Mutating a minibinder against CD209 antigen-like protein E

The target is CD209 antigen-like protein E from Clupeoidei.

Target sequence: MDLLATLNDSTKCGCRVCPEGWIHHRGKCYLFPSSKKNWEQSRDHCITLGGHLAIVNDKQEQDFLVAKSNQVSHWIGLNDLAVEGQWRWVDSSSLSDTKAVFWFDRSHLNGIDEPDNWKKEDPSGENCGCISFTGDWHDNSCKIMKKFVCETLATY

Starting binder: SEARRRFMARLVPQVLSVLKNPEPGDEESPRHIIRVLSKLKPVLKEDAAIIEEMIELARAKLQ

Folding the sequences together gives this model.
């Protein structure tokens, strides 16, 4: 395979492209590896592939990830590992700075929303976010082995 | 309440869909369902019997 010819072909079309095996959606590229890893292993794996755990910026991106997850829970780049209760993306941006939030919402049931404070099950807490079969985000123990989704920017 | 019934009407099919056609060897999906439902059971006391039945279905997938 001629890597230079491959790169030339993508730049000649003037369109943004993704690495082989990645799925293009609205200027970003996503990879859904078949393996299961805990959250930190998933984060590190995405980095070795030239990306990061997915950062969800809007509803269109959320809906795409939900559809591609095929009802199987997947780690995303959401965590409160640095400061408990302060959720951030893997690029250190605060969840409060994004206007699109998709926690599993039980507010109309007068109940507990995700993320909850269920720290007694895992002494380190439930500090990592995933996309769930509910179509929403849930917090889980970062030690749980799950599928995950990597993201990178599509390039010319 | 009506909100509770709507929530359960959405949730039940989602759970059953996951459990009906699991990927071979997928133990995380049933476990995740159990975690979600276990957190809901004390909040949705009127639906506890249905929630417990779904938990048992998920547990059966782990055997």
């Amino acid at each position: 395979m001629d890597l230079l010819a491959t790169l030339n072909d993508s730049t000649k079309c003037g369109c943004r492209v993704c690495p082989e095996g990645w799925i293009h959606h609205r200027g970003k590229c996503y990879l859904f590896p078949s393996s299961k890893k805990n959250w930190e292993q998933s984060r590190d794996h995405c980095i070795t592939l030239g990306g990061h755990l997915a950062i969800v910026n809007d509803k269109q991106e959320q809906d795409f990830l939900v559809a591609k997850s095929n009802q199987v829970s997947h780690w995303i780049g959401l965590n409160d590992l640095a400061v408990e209760g302060q959720w951030r993306w893997v690029d250190s941006s605060s969840l409060s700075d994004t206007k699109a939030v998709f926690w599993f919402d039980r507010s109309h049931l007068n109940g507990i929303d995700e993320p909850d404070n269920w720290k007694k099950e895992d002494p380190s807490g439930e500090n990592c976010g995933c996309i769930s079969f509910t179509g929403d985000w849930h917090d889980n123990s970062c030690k749980i082995m799950k599928k995950f989704v990597c993201e990178t920017l599509a390039t010319y | 309440s009506e909100a509770r019934r709507r929530f359960m009407a959405r949730l039940v099919p989602q759970v059953l869909s996951v459990l009906k056609n699991p990927e071979p060897g997928d133990e995380e999906s049933p476990r995740h369902i159990i975690r979600v439902l276990s957190k809901l059971k004390p909040v949705l006391k009127e639906d506890a019997a249905i929630i417990e039945e779904m938990i048992e279905l998920a547990r059966a997938k782990l055997q």

All structures and outcomes here are predictions from a structural model, plausible but untested by experiment.

1. Q: What does L11I do in the binder's first helix, where L11 only grazes target F133 and T134?

A: The modelled interaction gets weaker, so the starting design remains the template. I11 rests against F133, but binder Q14 loses its contacts with F133 and T134, including a hydrogen bond to the T134 backbone. Isoleucine branches closer to the backbone, which may unsettle this neighbour.

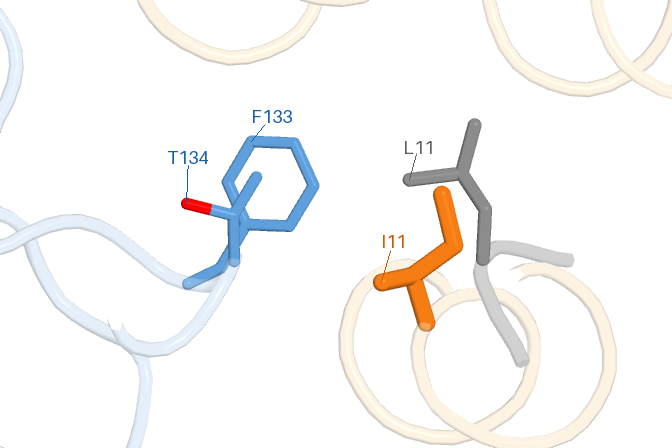
L11I beside target F133 and T134, with the old side chain in gray, the new one in orange and target residues in blue. The close-ups each come from a single predicted structure, whose polar contacts are dashed; the text follows the consensus of the predictions, so the two can differ.

2. Q: Binder P22 sits in a loop, with no lasting target contact. How does P22M fare?

A: It outperforms in silico and becomes the template. M22 has no lasting contact either, so the contacts do not explain the gain. Removing proline's rigid ring might let the loop settle differently.

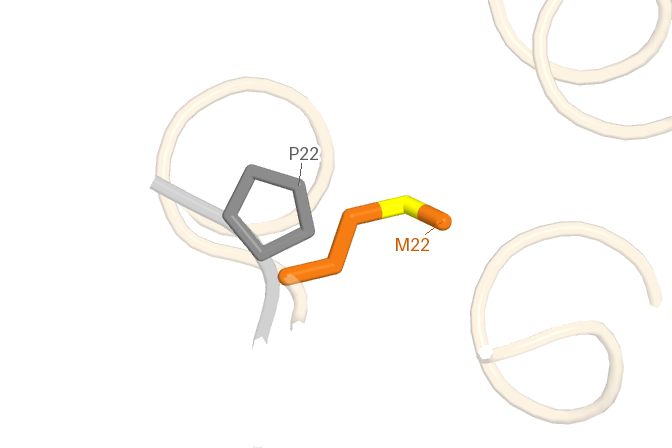
P22M, with no target residue near enough to show.

3. Q: In the second helix, binder K39 forms a salt bridge with target D122. What happens with K39M?

A: The modelled interface deteriorates sharply. M39 finds no steady partner. Methionine offers similar length without the charge, which suggests that this acidic part of the target favors a positive side chain.

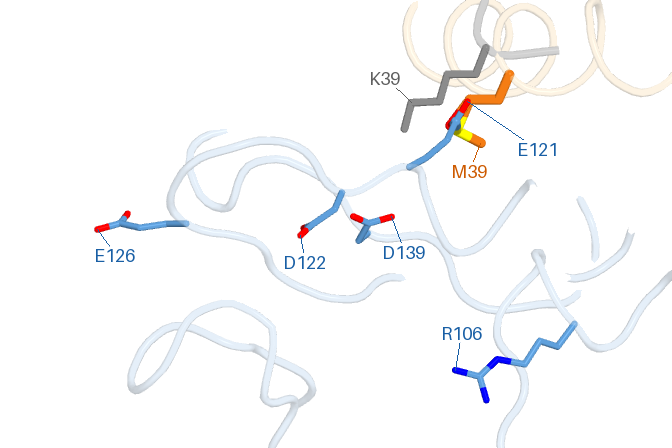
K39M near target R106, E121, D122, E126 and D139.

4. Q: Binder E28, also in the second helix, lies against target K146 and forms a salt bridge with it. What is the effect of E28A?

A: This variant is expected to be a much weaker binder, and the model cannot place it reliably. Alanine has neither charge nor reach, so the salt bridge may be an important anchor.

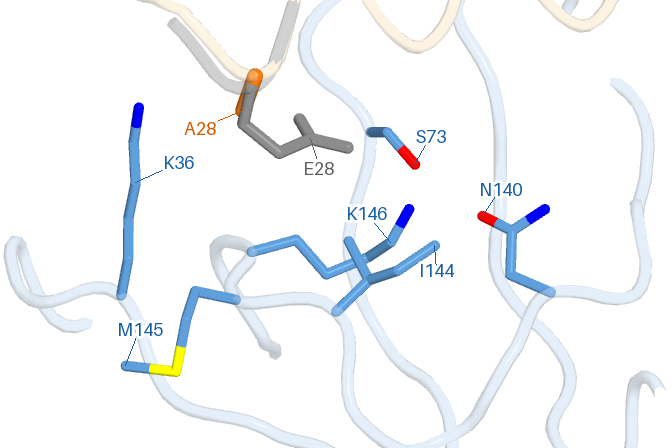
E28A with target K146 and nearby K36, S73, N140, I144 and M145.

5. Q: And E28D, which shortens the side chain paired with target K146?

A: The prediction is essentially unchanged, and the template keeps E28. D28 still forms the salt bridge, so charge seems to matter more than exact length. Binder K39 loses its bridge to target D122 at no evident cost.

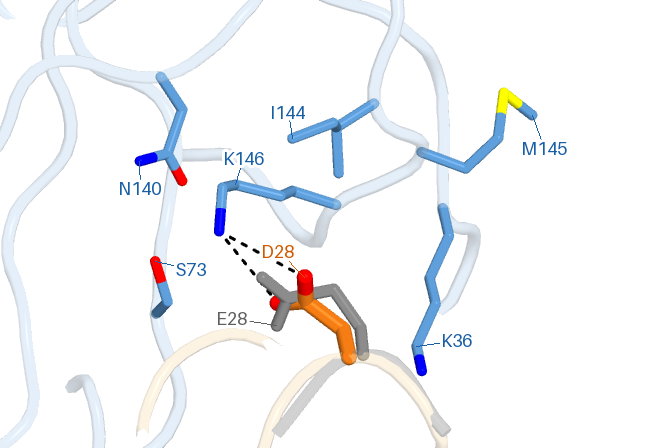
E28D with target K146 and its surroundings, including K36 and I144.

6. Q: Binder F7, in the first helix, nestles against target F104 and L109. What comes of F7M?

A: The variant underperforms in silico. M7 touches the same residues, while binder L11 gains contact with target F133 and the K39 bridge to target D122 disappears. A flat aromatic ring probably fits this hydrophobic patch better than a flexible chain.

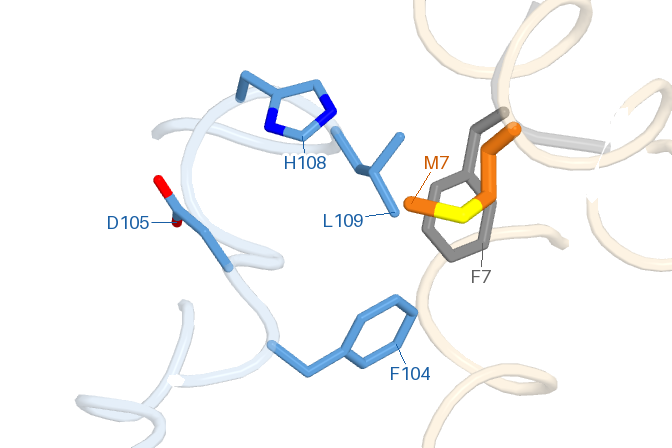
F7M beside target F104, D105, H108 and L109.

7. Q: Binder L44, in the loop after the second helix, touches target L109. How does the model respond to L44G?

A: The modelled interaction holds about level, and the template stays. G44 makes no stable contact, but binder M8 and L40 now reach L109, perhaps compensating. L40 also leaves target F104, and the K39 bridge is lost.

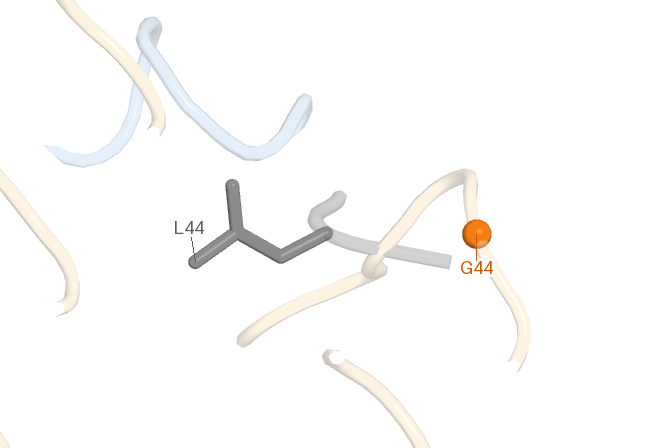
L44G, with the old binder overlaid on the new pose and no target residue close enough to draw.

8. Q: What about L40Y, where the second-helix leucine sits against target F104 and R106?

A: The modelled interaction gets much weaker. Y40 keeps both partners and binder L11 gains contact with target F133, so the contacts offer no clear explanation. Tyrosine may be too bulky or polar for this spot.

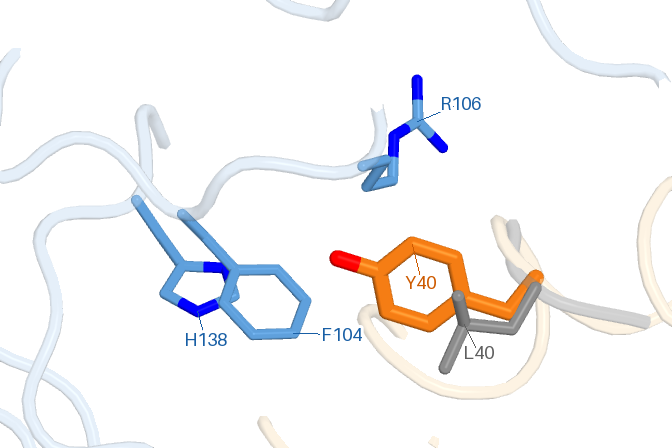
L40Y among target F104, R106 and H138.

9. Q: E28I puts a branched hydrocarbon in place of the glutamate paired with target K146. What follows?

A: It underperforms badly in silico. I28 touches target K36 instead. Binder D26 loses its salt bridge to K36, K39 loses its own, and L40 parts from target R106. As with alanine, the missing negative charge is the likely cause.

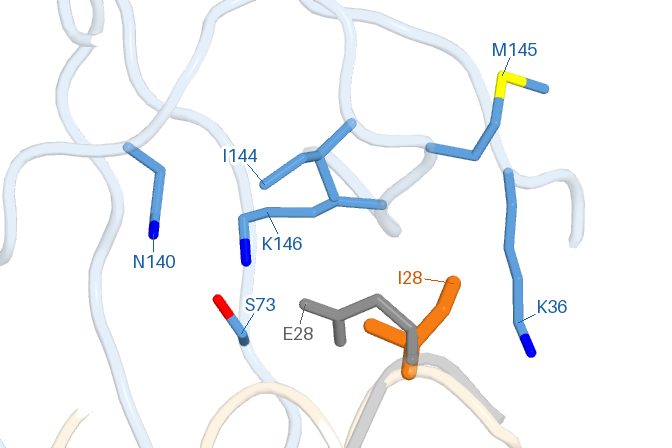
E28I near target K36, I144 and K146.

10. Q: How does L44V compare with the leucine that contacts target L109?

A: The modelled interface is about as good as before, and the template keeps L44. V44 still touches L109, though the K39 bridge and L40's contact with target F104 drop out. Together with the glycine variant, this suggests a tolerant position.

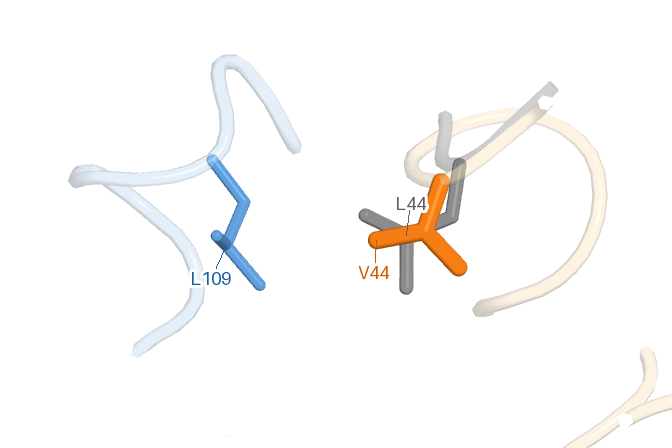
L44V next to target L109.

11. Q: Binder V43, late in the second helix, just brushes target N110. What does V43E bring?

A: The modelled interface improves, and V43E joins P22M in the template. E43 lies along target R106 and forms a salt bridge with it, probably supplying an attraction that valine could not. Binder K39 switches from target D122 to E121, and R10 loses a hydrogen bond to the target's T134 backbone.

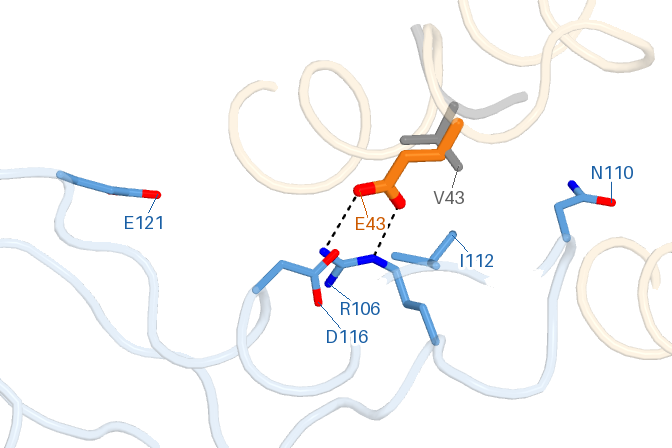
V43E with target R106, N110, I112, D116 and E121.

12. Q: In the first helix, binder V15 presses against target F133. What is predicted for V15F?

A: A far weaker binder is expected, with no dependable docking position. Binder V18, I33 and V36 also gather around F133, so another ring may simply not fit.

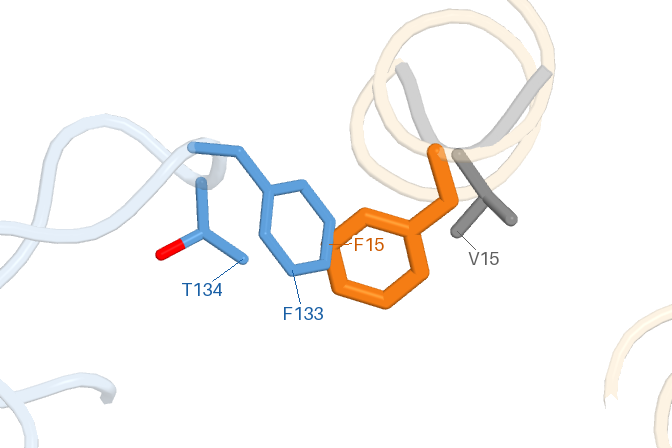
V15F overlaid on the earlier design's pose, with target F133 and T134.

13. Q: R10E reverses the charge of a first-helix residue that lightly touches target T134. How does it do?

A: The modelled interaction weakens. E10 has no steady partner. Binder R4 and M8 gain contact with target L109, and F7 with H108, while K39 and E43 lose their salt bridges and L40 leaves target F104. The charge reversal may shift how the whole binder sits.

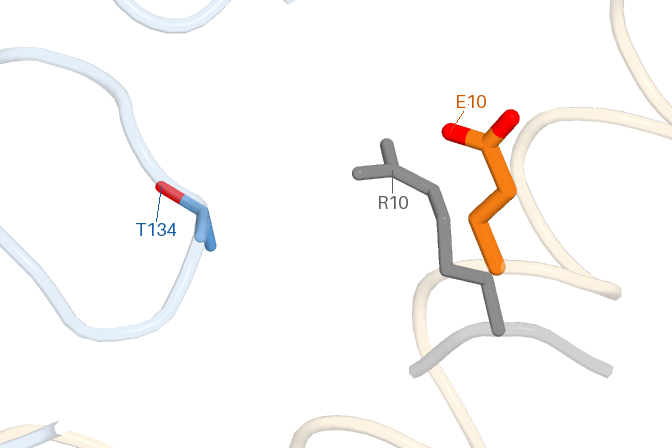
R10E near target T134.

14. Q: Binder S29, in the second helix, skims target V72. Where does S29D lead?

A: The modelled interface deteriorates markedly. D29 only grazes target V72 and S73. Despite some new contacts elsewhere, binder H32 leaves S73, L40 leaves target F104, and E43 loses its bridge to target R106. A larger, charged group with no positive partner may push the helix out of place.

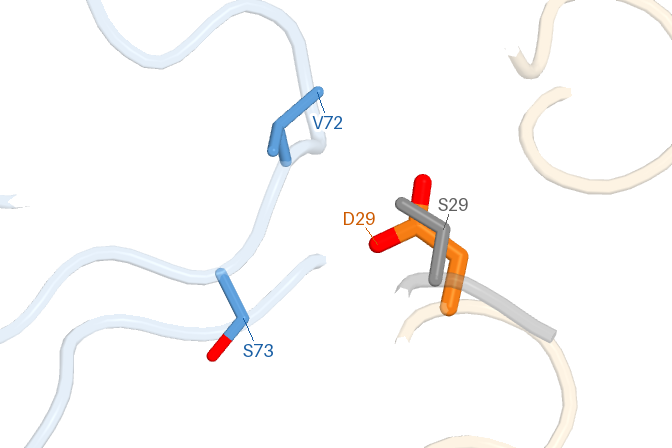
S29D beside target V72 and S73.

15. Q: What if E28W places a large aromatic ring where glutamate pairs with target K146?

A: The variant falls far behind in silico, and its placement is uncertain. Small, branched and aromatic uncharged residues have all fared poorly here, while aspartate held level, which points to a need for negative charge.

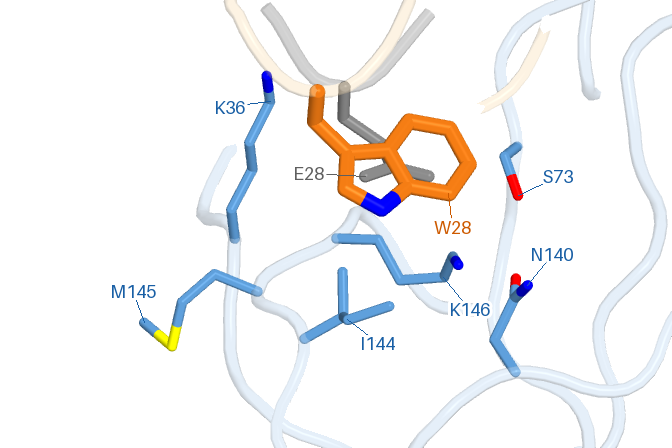
E28W with target K36, N140, I144 and K146 among the residues shown.

16. Q: Binder K39 now forms its salt bridge with target E121. What does K39E change?

A: The modelled interaction gets weaker. E39 makes only glancing contact with target R106. Like methionine, glutamate cannot pair with the nearby acidic residues, so the lost positive charge is a plausible cause in both variants.

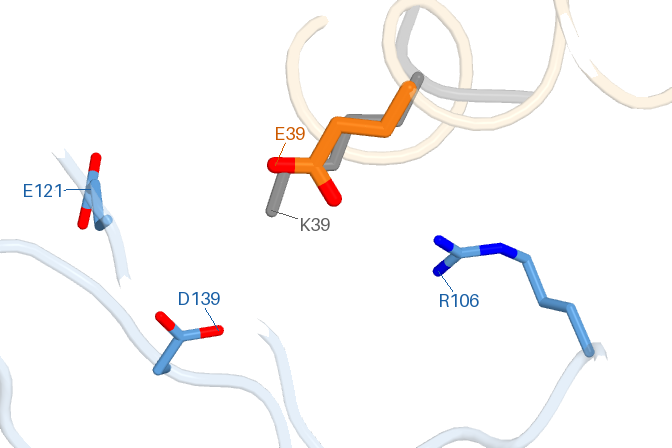
K39E near target R106, E121 and D139.

17. Q: Binder H32, in the second helix, touches target S73, S132, F133 and H138 and hydrogen-bonds to S132 and N140. What is the result of H32D?

A: This variant is expected to be a stronger binder and becomes the template. D32 keeps only the S132 hydrogen bond and the F133 contact. Binder Q14 gains a backbone hydrogen bond with target Q71, and K39 lets go of target E121. The contacts do not fully explain the gain, though a compact hydrogen-bond acceptor may seat the helix more comfortably.

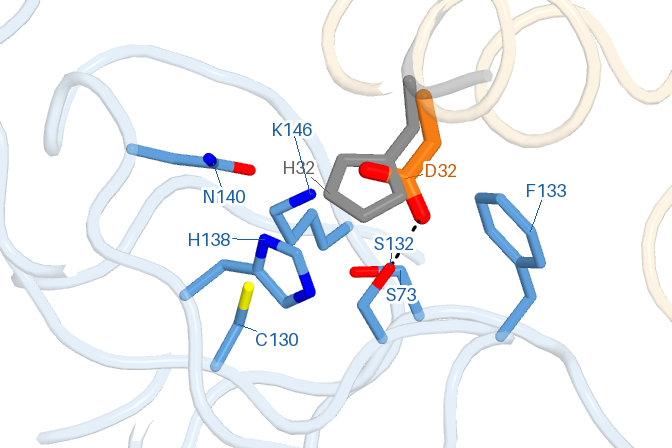
H32D with target S73, S132, F133, H138 and N140 among the residues shown.

The best design overall carries P22M, H32D and V43E. It far outperforms the start in silico, and its interface is confidently predicted.

Final binder: SEARRRFMARLVPQVLSVLKNMEPGDEESPRDIIRVLSKLKPELKEDAAIIEEMIELARAKLQ

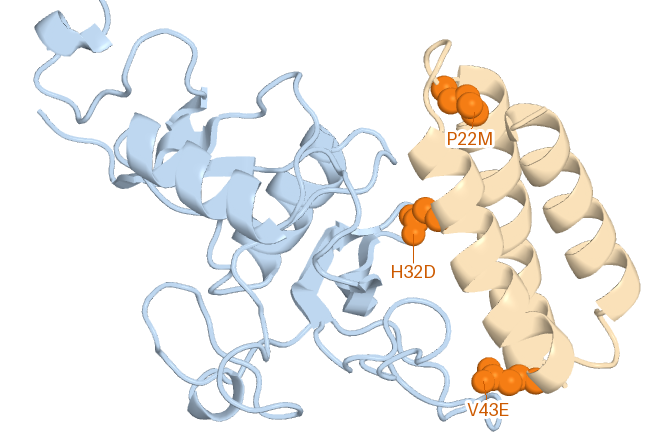
The final complex, with the target in pale blue, the binder in pale orange and the mutated side chains as orange spheres.

What does this target want? The predictions favor a closely fitted hydrophobic centre. Binder L11, V15, V18, I33 and V36 surround target F133, while F7 and L40 cover target F104. Keep an aromatic ring at 7, leucine at 11 and 40, and a small side chain at 15. Position 44 is forgiving.

Around that centre, the model favors complementary charges: an acid at binder position 28 for target K146, glutamate at 43 for target R106, and lysine at 39 for the acidic patch, where its final partners are target E114 and D116. Binder R10 is worth keeping, as it ends up paired with target D136. Aspartate at 32 suits target S132, and methionine is preferred to proline at 22 for reasons that remain unclear.

The predictions argue against large rings at binder positions 15 and 40, uncharged residues at 28, loss of the positive charge at 39, and acids at 10 or 29.